# A helical minibinder against a STAS/SEC14 domain-containing protein

A surface that mixes hydrophobic and charged side chains poses a chemical problem: a binder must cover the nonpolar groups without stripping water from charges that it cannot pair. The site studied here, on a bacterial STAS/SEC14 domain-containing protein, was of this kind, with phenylalanine and leucine lying among lysine, arginine and glutamate. All structures and effects on binding were computed rather than measured.

Target sequence: MVSLEVGKLLLTLRFLPPYADGDERDYLAALAGIGERTDPFMLLTLFGGGGRLSADGERAQALWFKATRKTLSERCLAIAIVRPDASRKMQETFQKLWPMPTKVFQDESEARDFLSSHAPAG

Starting binder sequence: SEKEEALEALRIFLKLVESYLRDGEYDRKGLAIITYDAADIAEQFGLSEELREKARERVEVKKRIDGMSKEEIREFLKKLAEVLRESIAQLEAQ

Here is the predicted structure of the unmutated complex.
């Protein structure tokens, strides 16, 4: 199951069980939608860890990182990634790939606390 | 410009590869992203022939990295660092 929930400030991308054949298409479409945002936002991504991408999907995801890195830095205030396999090296990697505050968590509540700390005052 | 953005990306990738080598610890998903993206840049600007060939190796990059031993990853990273340095120099010369 893939979904992109669009709030006023927070976008929540989910890639969670139960998994289905259309998930890859929906995931790549969600990434495209995130990359096209024109208003400021924060991103929360929730992964169950069982979602698989084809070789073409893996490449498309990588090219999305390249194509959107600069424009996301202008619009995205912070990114929190929730994964069961989260690690410090994963966090260090994605923080270098993206210039805005980026952290990786195993726990969703910690991820939401991180994003709250970067929300605009007011 | 596209050239300045590509240079910035390649420099970030090189710093990450050097950090992986220095620390002896790797993120395989990130390494796959770096490899795909560097290959795409090399194709776009006519850079390193080795990287451009990897752009054609779509299905193999992620699978290869996932199947590599720690020693094989270290050798892959050393080679990737050399190719990234070459590509940066080539692009700067354009």
């Amino acid at each position: 199951m893939v979904s992109l929930e669009v709030g006023k400030l927070l976008l929540t991308l989910r890639f969670l069980p139960p998994y289905a054949d259309g998930d890859e298409r929906d995931y790549l479409a969600a990434l495209a939608g995130i990359g096209e945002r024109t208003d400021p936002f924060m991103l929360l991504t929730l992964f169950g860890g069982g979602g698989r991408l084809s070789a073409d999907g893996e490449r498309a995801q990588a090219l999305w990182f390249k194509a959107t890195r600069k424009t996301l830095s202008e619009r995205c205030l912070a990114i929190a990634i929730v994964r069961p396999d989260a690690s410090r090296k994963m966090q260090e990697t994605f923080q270098k790939l993206w210039p805005m505050p980026t952290k990786v968590f195993q726990d969703e509540s910690e991820a939401r606390d991180f994003l709250s700390s970067h929300a605009p005052a007011g | 410009s596209e050239k300045e953005e590509a240079l910035e990306a390649l420099r970030i990738f090189l710093k990450l590869v050097e950090s992986y080598l220095r620390d002896g610890e790797y993120d395989r998903k990130g390494l796959a992203i770096i490899t795909y993206d560097a290959a795409d840049i090399a194709e776009q600007f006519g850079l390193s022939e080795e990287l451009r060939e990897k752009a054609r190796e779509r299905v193999e990059v992620k699978k290869r990295i996932d199947g590599m031993s720690k020693e094989e990853i270290r050798e892959f990273l050393k080679k990737l660092a050399e190719v990234l340095r070459e590509s940066i120099a080539q692009l700067e010369a354009q």

The 94-residue binder met the target mainly through two helices and the loop between them. On helix 1, F13 and L16 lay against target L97, while E5, E8 and D23 formed salt bridges with target K70, R69 and K89, respectively. The loop rested on target K89 and M90. Helix 2 ran along the target helix bearing E58, A62, F65 and K66. Each step was made from, and compared with, the best design so far, called the template.

## The charged rim and the hydrophobic center

In step 1, the E5W and D23E variant was predicted to engage the target far less strongly than the template did. The changes removed the carboxylate paired with target K70 and lengthened the side chain paired with target K89. The variant could not be placed reliably on the target, so its contacts were unknown, and neither change could be singled out.

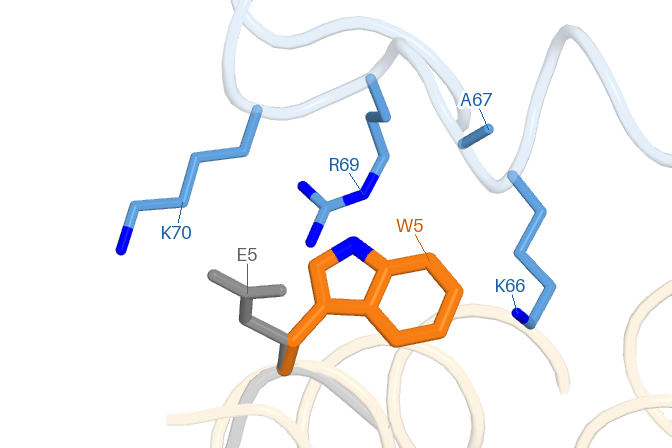
Binder change E5W laid onto the template's pose, with the old side chain gray, the new one orange and target K66, A67, R69 and K70 blue. Each close-up shows one of several predicted models, with close polar atoms joined by dashes; the text counts only contacts that most of the models share.

In the presence of A9Q and D23W, in step 2, predicted binding appeared greatly diminished. Binder A9 had only grazed target R69, whereas D23 had made a salt bridge with target K89 that tryptophan cannot form. Either that loss or the larger polar group at position 9 could have contributed, but no dependable complex emerged.

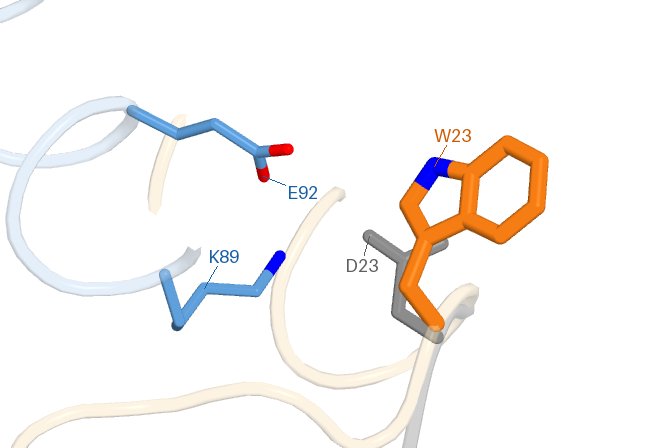
Binder change D23W laid onto the template's pose, beside target K89 and E92.

Taken on its own in step 3, I33E appeared to disfavor modelled binding strongly. Binder I33 had nestled against target A62, F65 and F94, and with glutamate the binder's placement became uncertain. Burying a carboxylate among these nonpolar groups probably cost hydration with little in return.

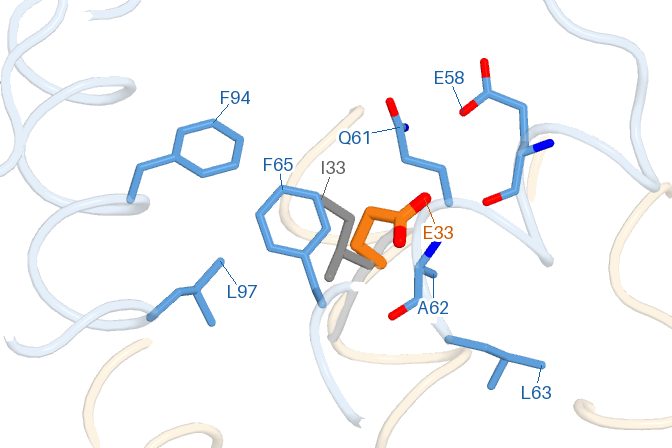
Binder change I33E laid onto the template's pose, among target A62, F65, F94 and L97.

The E25N change of step 4 hurt predicted binding badly. In the binder's loop, E25 had leaned on target K89 without forming a salt bridge. Asparagine is shorter and uncharged, so it may have lost both reach and attraction to the lysine, although no reliable structure was available to confirm this.

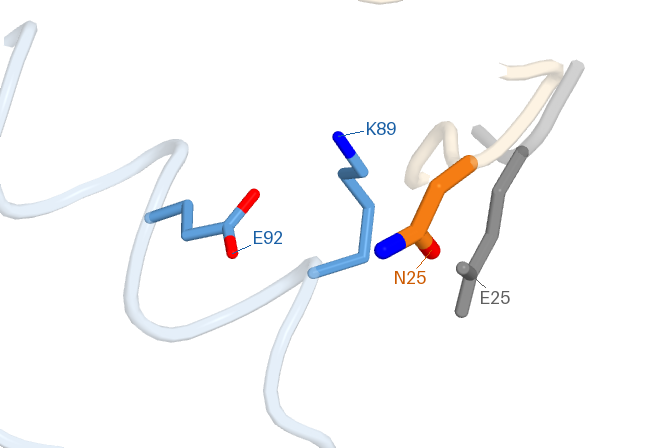
Binder change E25N laid onto the template's pose, near target K89 and E92.

Given S19W and Y26E in step 5, computed binding dropped steeply. Binder S19 and Y26 had each made only glancing contact with target K89, and the variant had no well-defined position on the target. The contacts did not explain so large a loss.

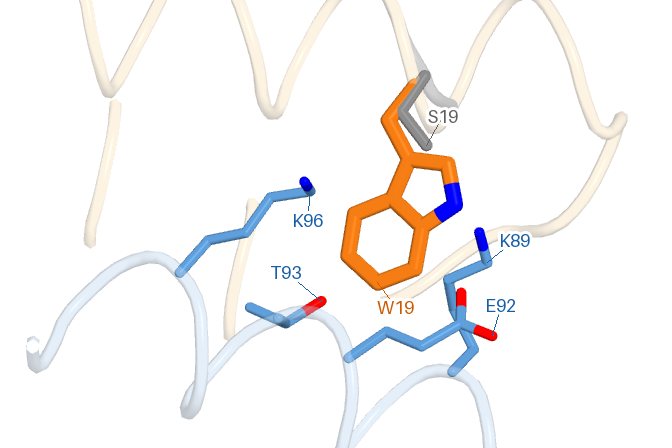
Binder change S19W laid onto the template's pose, near target K89, E92, T93 and K96.

## The paired helices and their connecting loop

Step 6 examined I12L, and predicted binding was diminished by it. Binder I12 had brushed target R69 and K96, whereas leucine settled against target K96 and L97. Elsewhere, binder D40 lost its salt bridge with target R59. Closer local contact thus brought no overall gain, perhaps because the differently branched side chain altered how the helices sat.

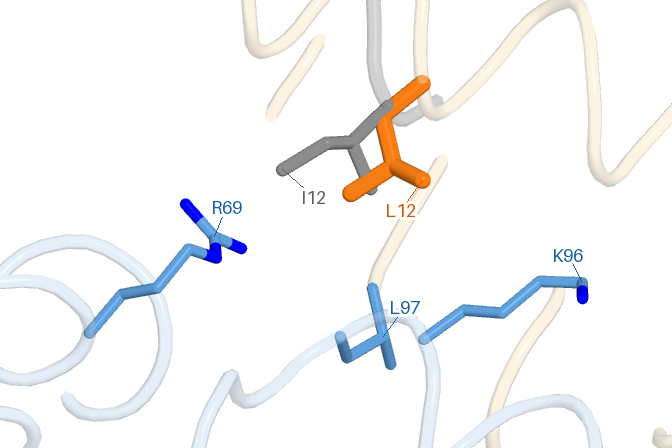
Binder change I12L with target R69, K96 and L97.

The L16F and D40E variant of step 7 was expected to engage the target much less strongly than the template did. Binder L16 had fitted against target T93, K96 and L97, and D40 had paired with target R59 and K66. Both replacements kept the general chemistry but added size, suggesting a problem of fit at either site. The new arrangement was too uncertain to interpret.

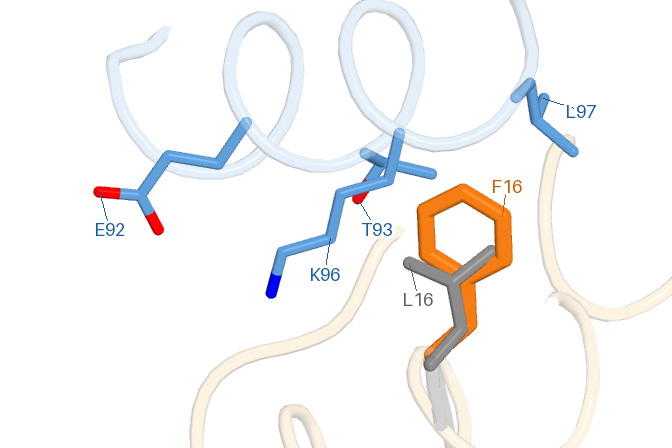
Binder change L16F with target E92, T93, K96 and L97.

With D27L and D40E present in step 8, modelled binding appeared sharply reduced. Binder D27 had rested against target K89 and M90, and leucine made this loop position nonpolar while the acid facing target R59 and K66 grew longer. No trustworthy complex resulted. D40E was shared with the previous step, but its own effect was not isolated.

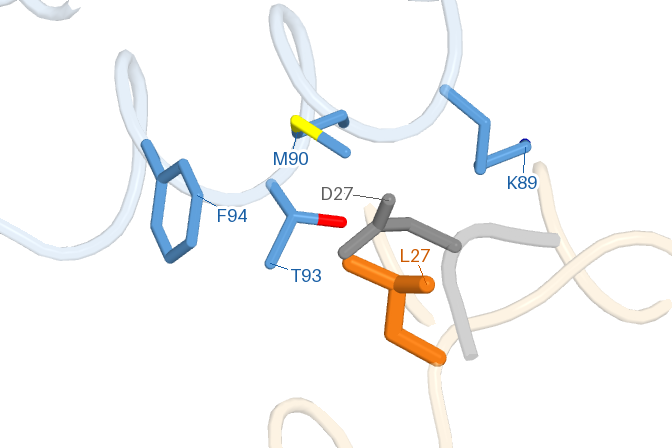
Binder change D27L with target K89, M90, T93 and F94.

By itself, I33Y in step 9 appeared to disfavor predicted binding heavily. Tyrosine kept the contacts with target A62, F65 and F94 and added a hydrogen bond to target Q61. Nearby, binder D37 left target A62 and paired with target R69, while binder D40 lost its bridge to target R59. The bulky ring may have displaced helix 2, which would mean that size mattered here as well as polarity.

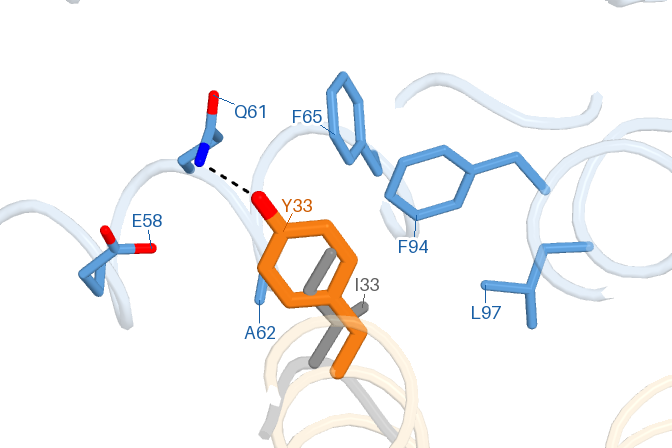
Binder change I33Y with target Q61, A62, F65 and F94.

The I33R and D40H changes of step 10 severely hurt computed binding. They put a long cation at the position facing target F65 and F94 and removed the acid between target R59 and K66. The binding geometry was unresolved and the effects inseparable, though the outcome agreed with the earlier sensitivity of position 33.

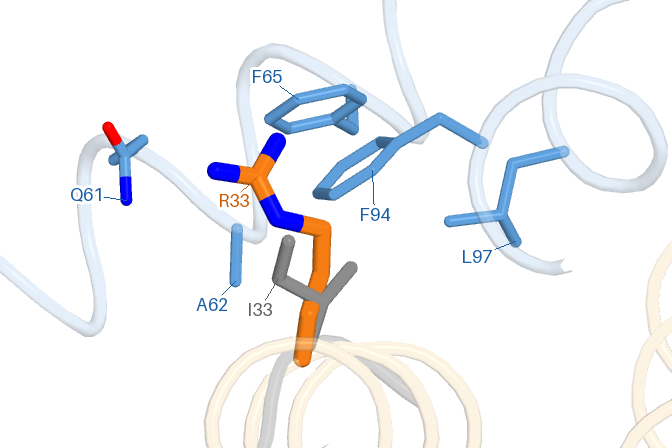
Binder change I33R laid onto the template's pose, among target A62, F65, F94 and L97.

## The surface around target K89 and K96

Given E25R in step 11, predicted binding fell a long way. The change reversed the charge of a loop residue that had touched target K89, and the binder could no longer be positioned with confidence. Together with E25N, this suggested that negative charge was useful beside the lysine.

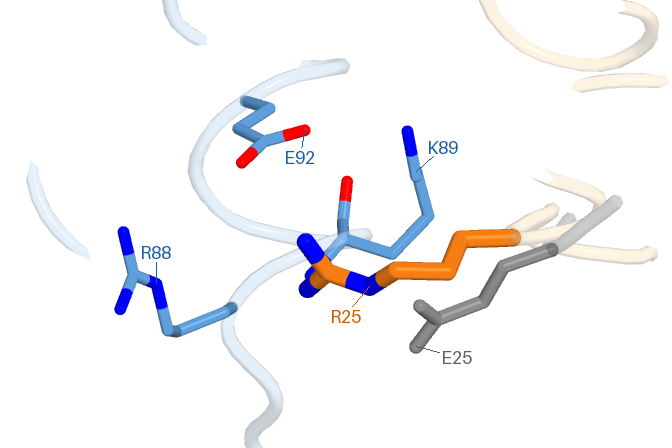
Binder change E25R laid onto the template's pose, near target R88, K89 and E92.

Step 12 tested D27Q, which greatly diminished modelled binding. Aspartate had contacted target K89 and M90, while the contacts of glutamine could not be established. An aspartate just ahead of a helix often caps it, so the change may have disturbed the start of binder helix 2 as well as removing a charge near target K89.

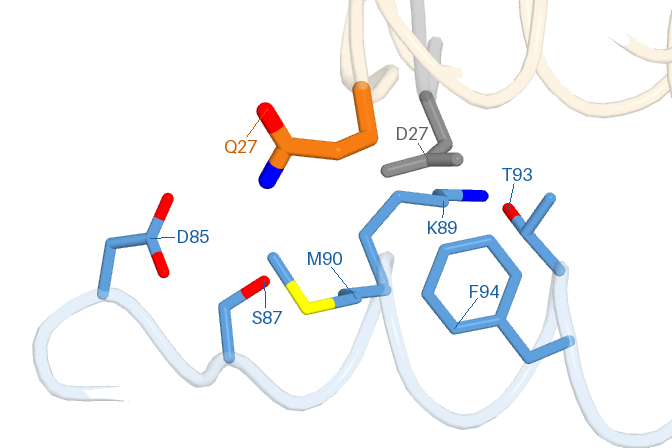
Binder change D27Q with target K89, M90, T93 and F94.

In step 13, the D23G variant was predicted to engage the target far more weakly than the template did. Glycine removed a possible repulsion from target E92, but also the salt bridge with target K89, and no credible complex was obtained. The lost ion pair, added flexibility in helix 1, or both may have been responsible.

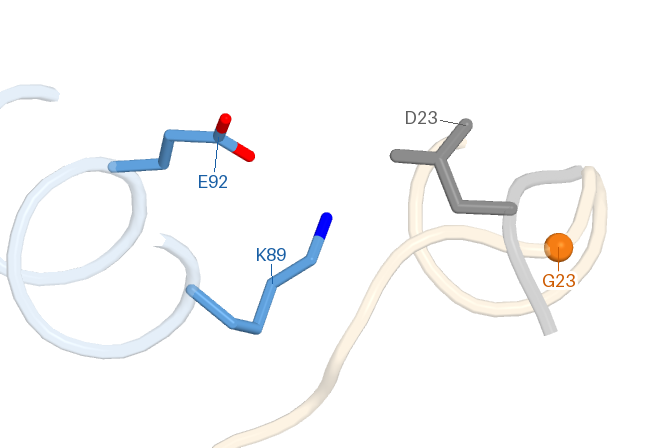
Binder change D23G laid onto the template's pose, beside target K89 and E92.

In the presence of E5M and I12R, in step 14, computed binding appeared much diminished. Methionine gave up the salt bridge with target K70 and only skimmed that residue and S73. Arginine reached further than isoleucine had, hydrogen bonding to the backbone of target K96 and contacting W98 and P99. On helix 2, binder I33 traded target A62 for L97, and binder K29 and Y36 lost their contacts with target E58. The binder seemed to have shifted, through either change or both.

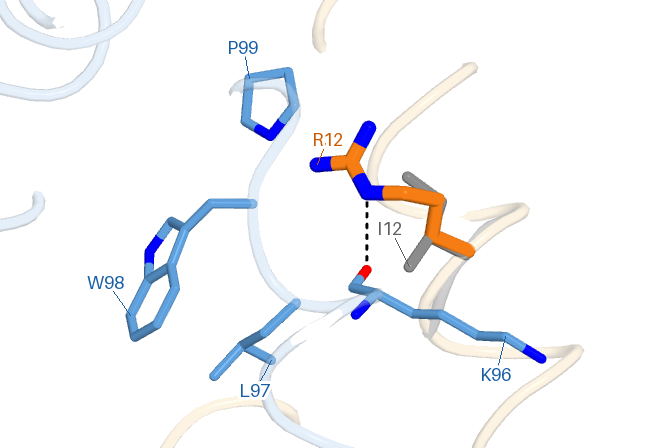
Binder change I12R with target K96, L97, W98 and P99, the old binder being laid onto the new pose.

## Along the target helix from E58 to K70

Taken alone in step 15, D37V appeared to favor predicted binding. Valine lay against target A62 and K66, as aspartate had. In the template the acid had made no salt bridge with that lysine, so a nonpolar group probably covered the same surface at a lower cost in desolvation. Elsewhere, binder I12 closed onto target K96, binder K29 moved from target E58 to R83, and binder I33 lost contact with target A62. This variant replaced the starting design as the template.

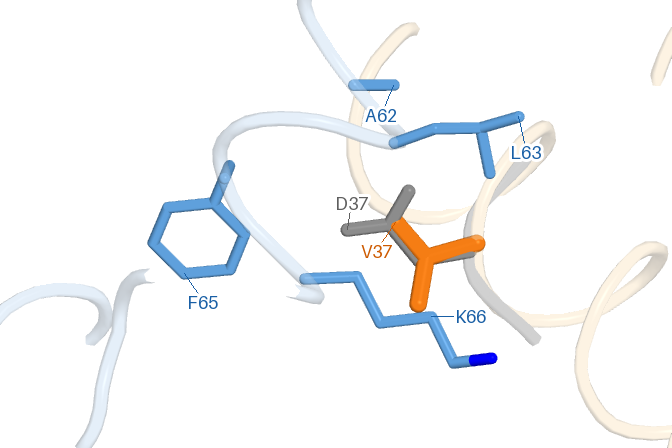
Binder change D37V with target A62, L63, F65 and K66.

The A9L and A32S changes of step 16 helped modelled binding. Binder A9 had lacked any steady contact in the template, whereas leucine reached target F65 and R69. Binder A32 had scarcely met target A62, whereas serine formed a hydrogen bond with target E58. The added nonpolar cover, the hydrogen bond or both may account for the gain, which came despite loss of the bridge between binder D40 and target R59. Both changes joined D37V in the template.

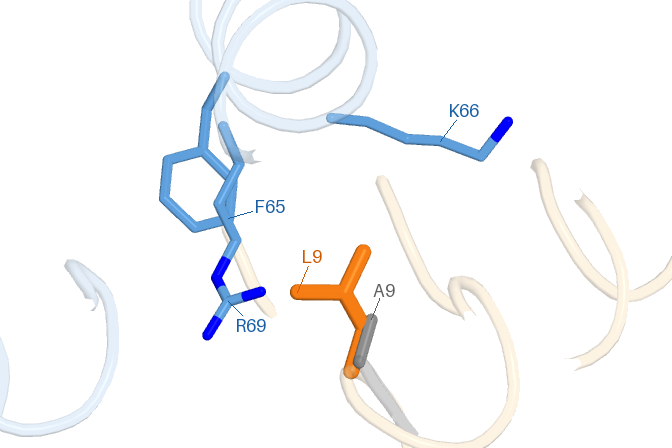
Binder change A9L with target F65, K66 and R69.

Given E8Y and G30Q in step 17, predicted binding dropped sharply. Tyrosine lay along target R69 in place of a salt bridge. Binder G30 had only approached target T93, while glutamine hydrogen bonded to it and to the backbone of target M90. However, binder F13 lost contact with target F65, and binder S19 lost its hydrogen bond to target E92. Glutamine may have wedged the surfaces apart, although it was not tested alone.

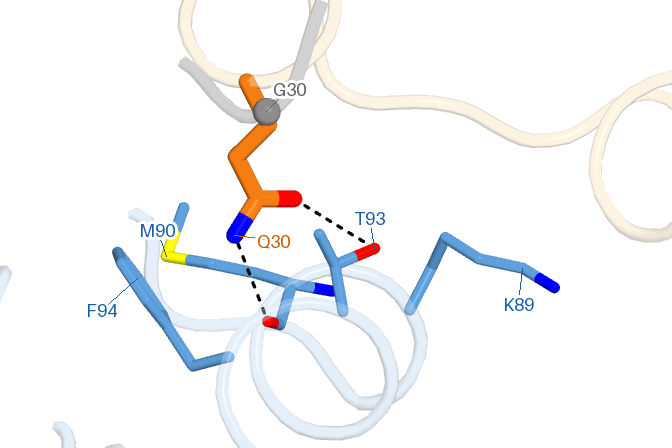
Binder change G30Q with target K89, M90, T93 and F94.

Step 18 examined V37I, and computed binding was essentially unaffected. Isoleucine retained target A62 and K66 and also reached F65, while binder F13 lost its contact with that ring. These differences may have offset each other. Valine stayed in the template.

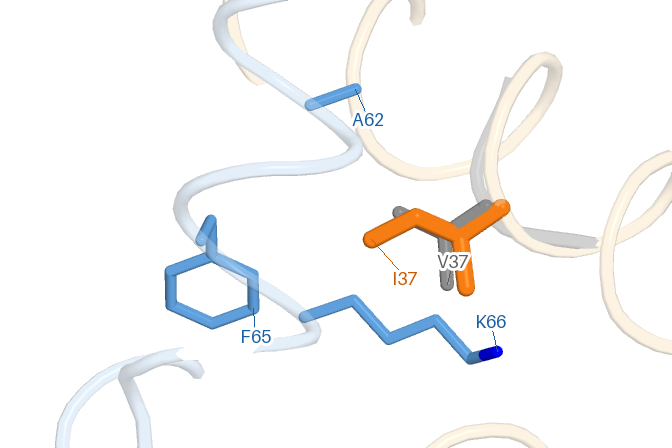
Binder change V37I with target A62, F65 and K66.

The E8L variant of step 19 was predicted to engage the target about as strongly as the template did. The salt bridge with target R69 gave way to a faint contact, and binder L9 also left that arginine. Meanwhile, binder R28 and D40 gained bridges to target E58 and R59, respectively, which may have compensated. The template kept E8.

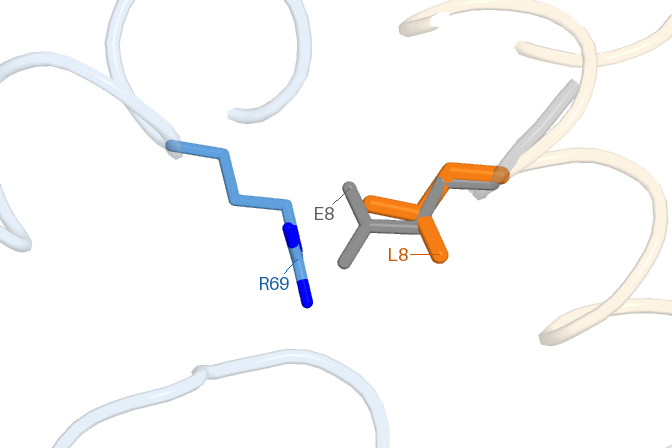
Binder change E8L beside target R69.

## The interface as a whole

The best design overall came from step 16 and carried A9L, A32S and D37V. Its predicted binding was far better than that of the starting design, and its interface was modelled with confidence.

Final binder sequence: SEKEEALELLRIFLKLVESYLRDGEYDRKGLSIITYVAADIAEQFGLSEELREKARERVEVKKRIDGMSKEEIREFLKKLAEVLRESIAQLEAQ

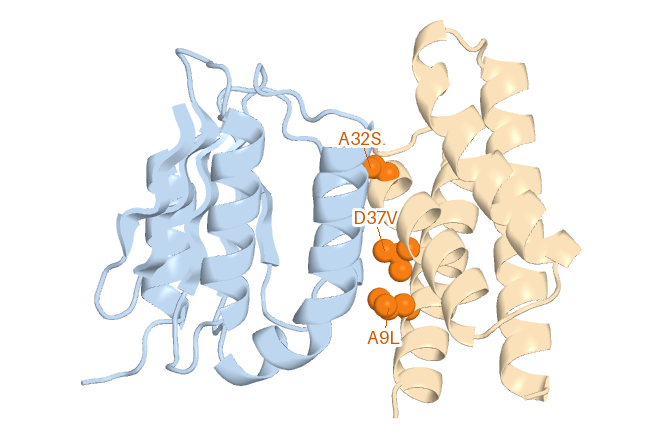
The whole final complex, with the target pale blue, the binder pale orange and the side chains that differ from the start as orange spheres.

The predictions favored a closely fitted nonpolar center, with binder L9, I12, F13, L16 and I33 covering target F65, F94 and L97. Isoleucine was preferred to glutamate or tyrosine at position 33 and to leucine at position 12. Position 37 called for a branched nonpolar side chain against target A62 and K66, with valine and isoleucine serving about equally. Leucine at position 9 and a serine at position 32, facing target E58, were favored as a pair.

At the rim, the predictions favored keeping the binder acids D23, E25 and D27 around target K89, since replacing any of them alone was very costly. The best design also kept E5 and D40 opposite target K70 and K66, though neither was changed in isolation, whereas the acid at position 8 was dispensable. The predictions argued against charge or extra bulk at position 33, an unpaired acid at position 37, and large side chains that gained local hydrogen bonds while contacts were lost elsewhere.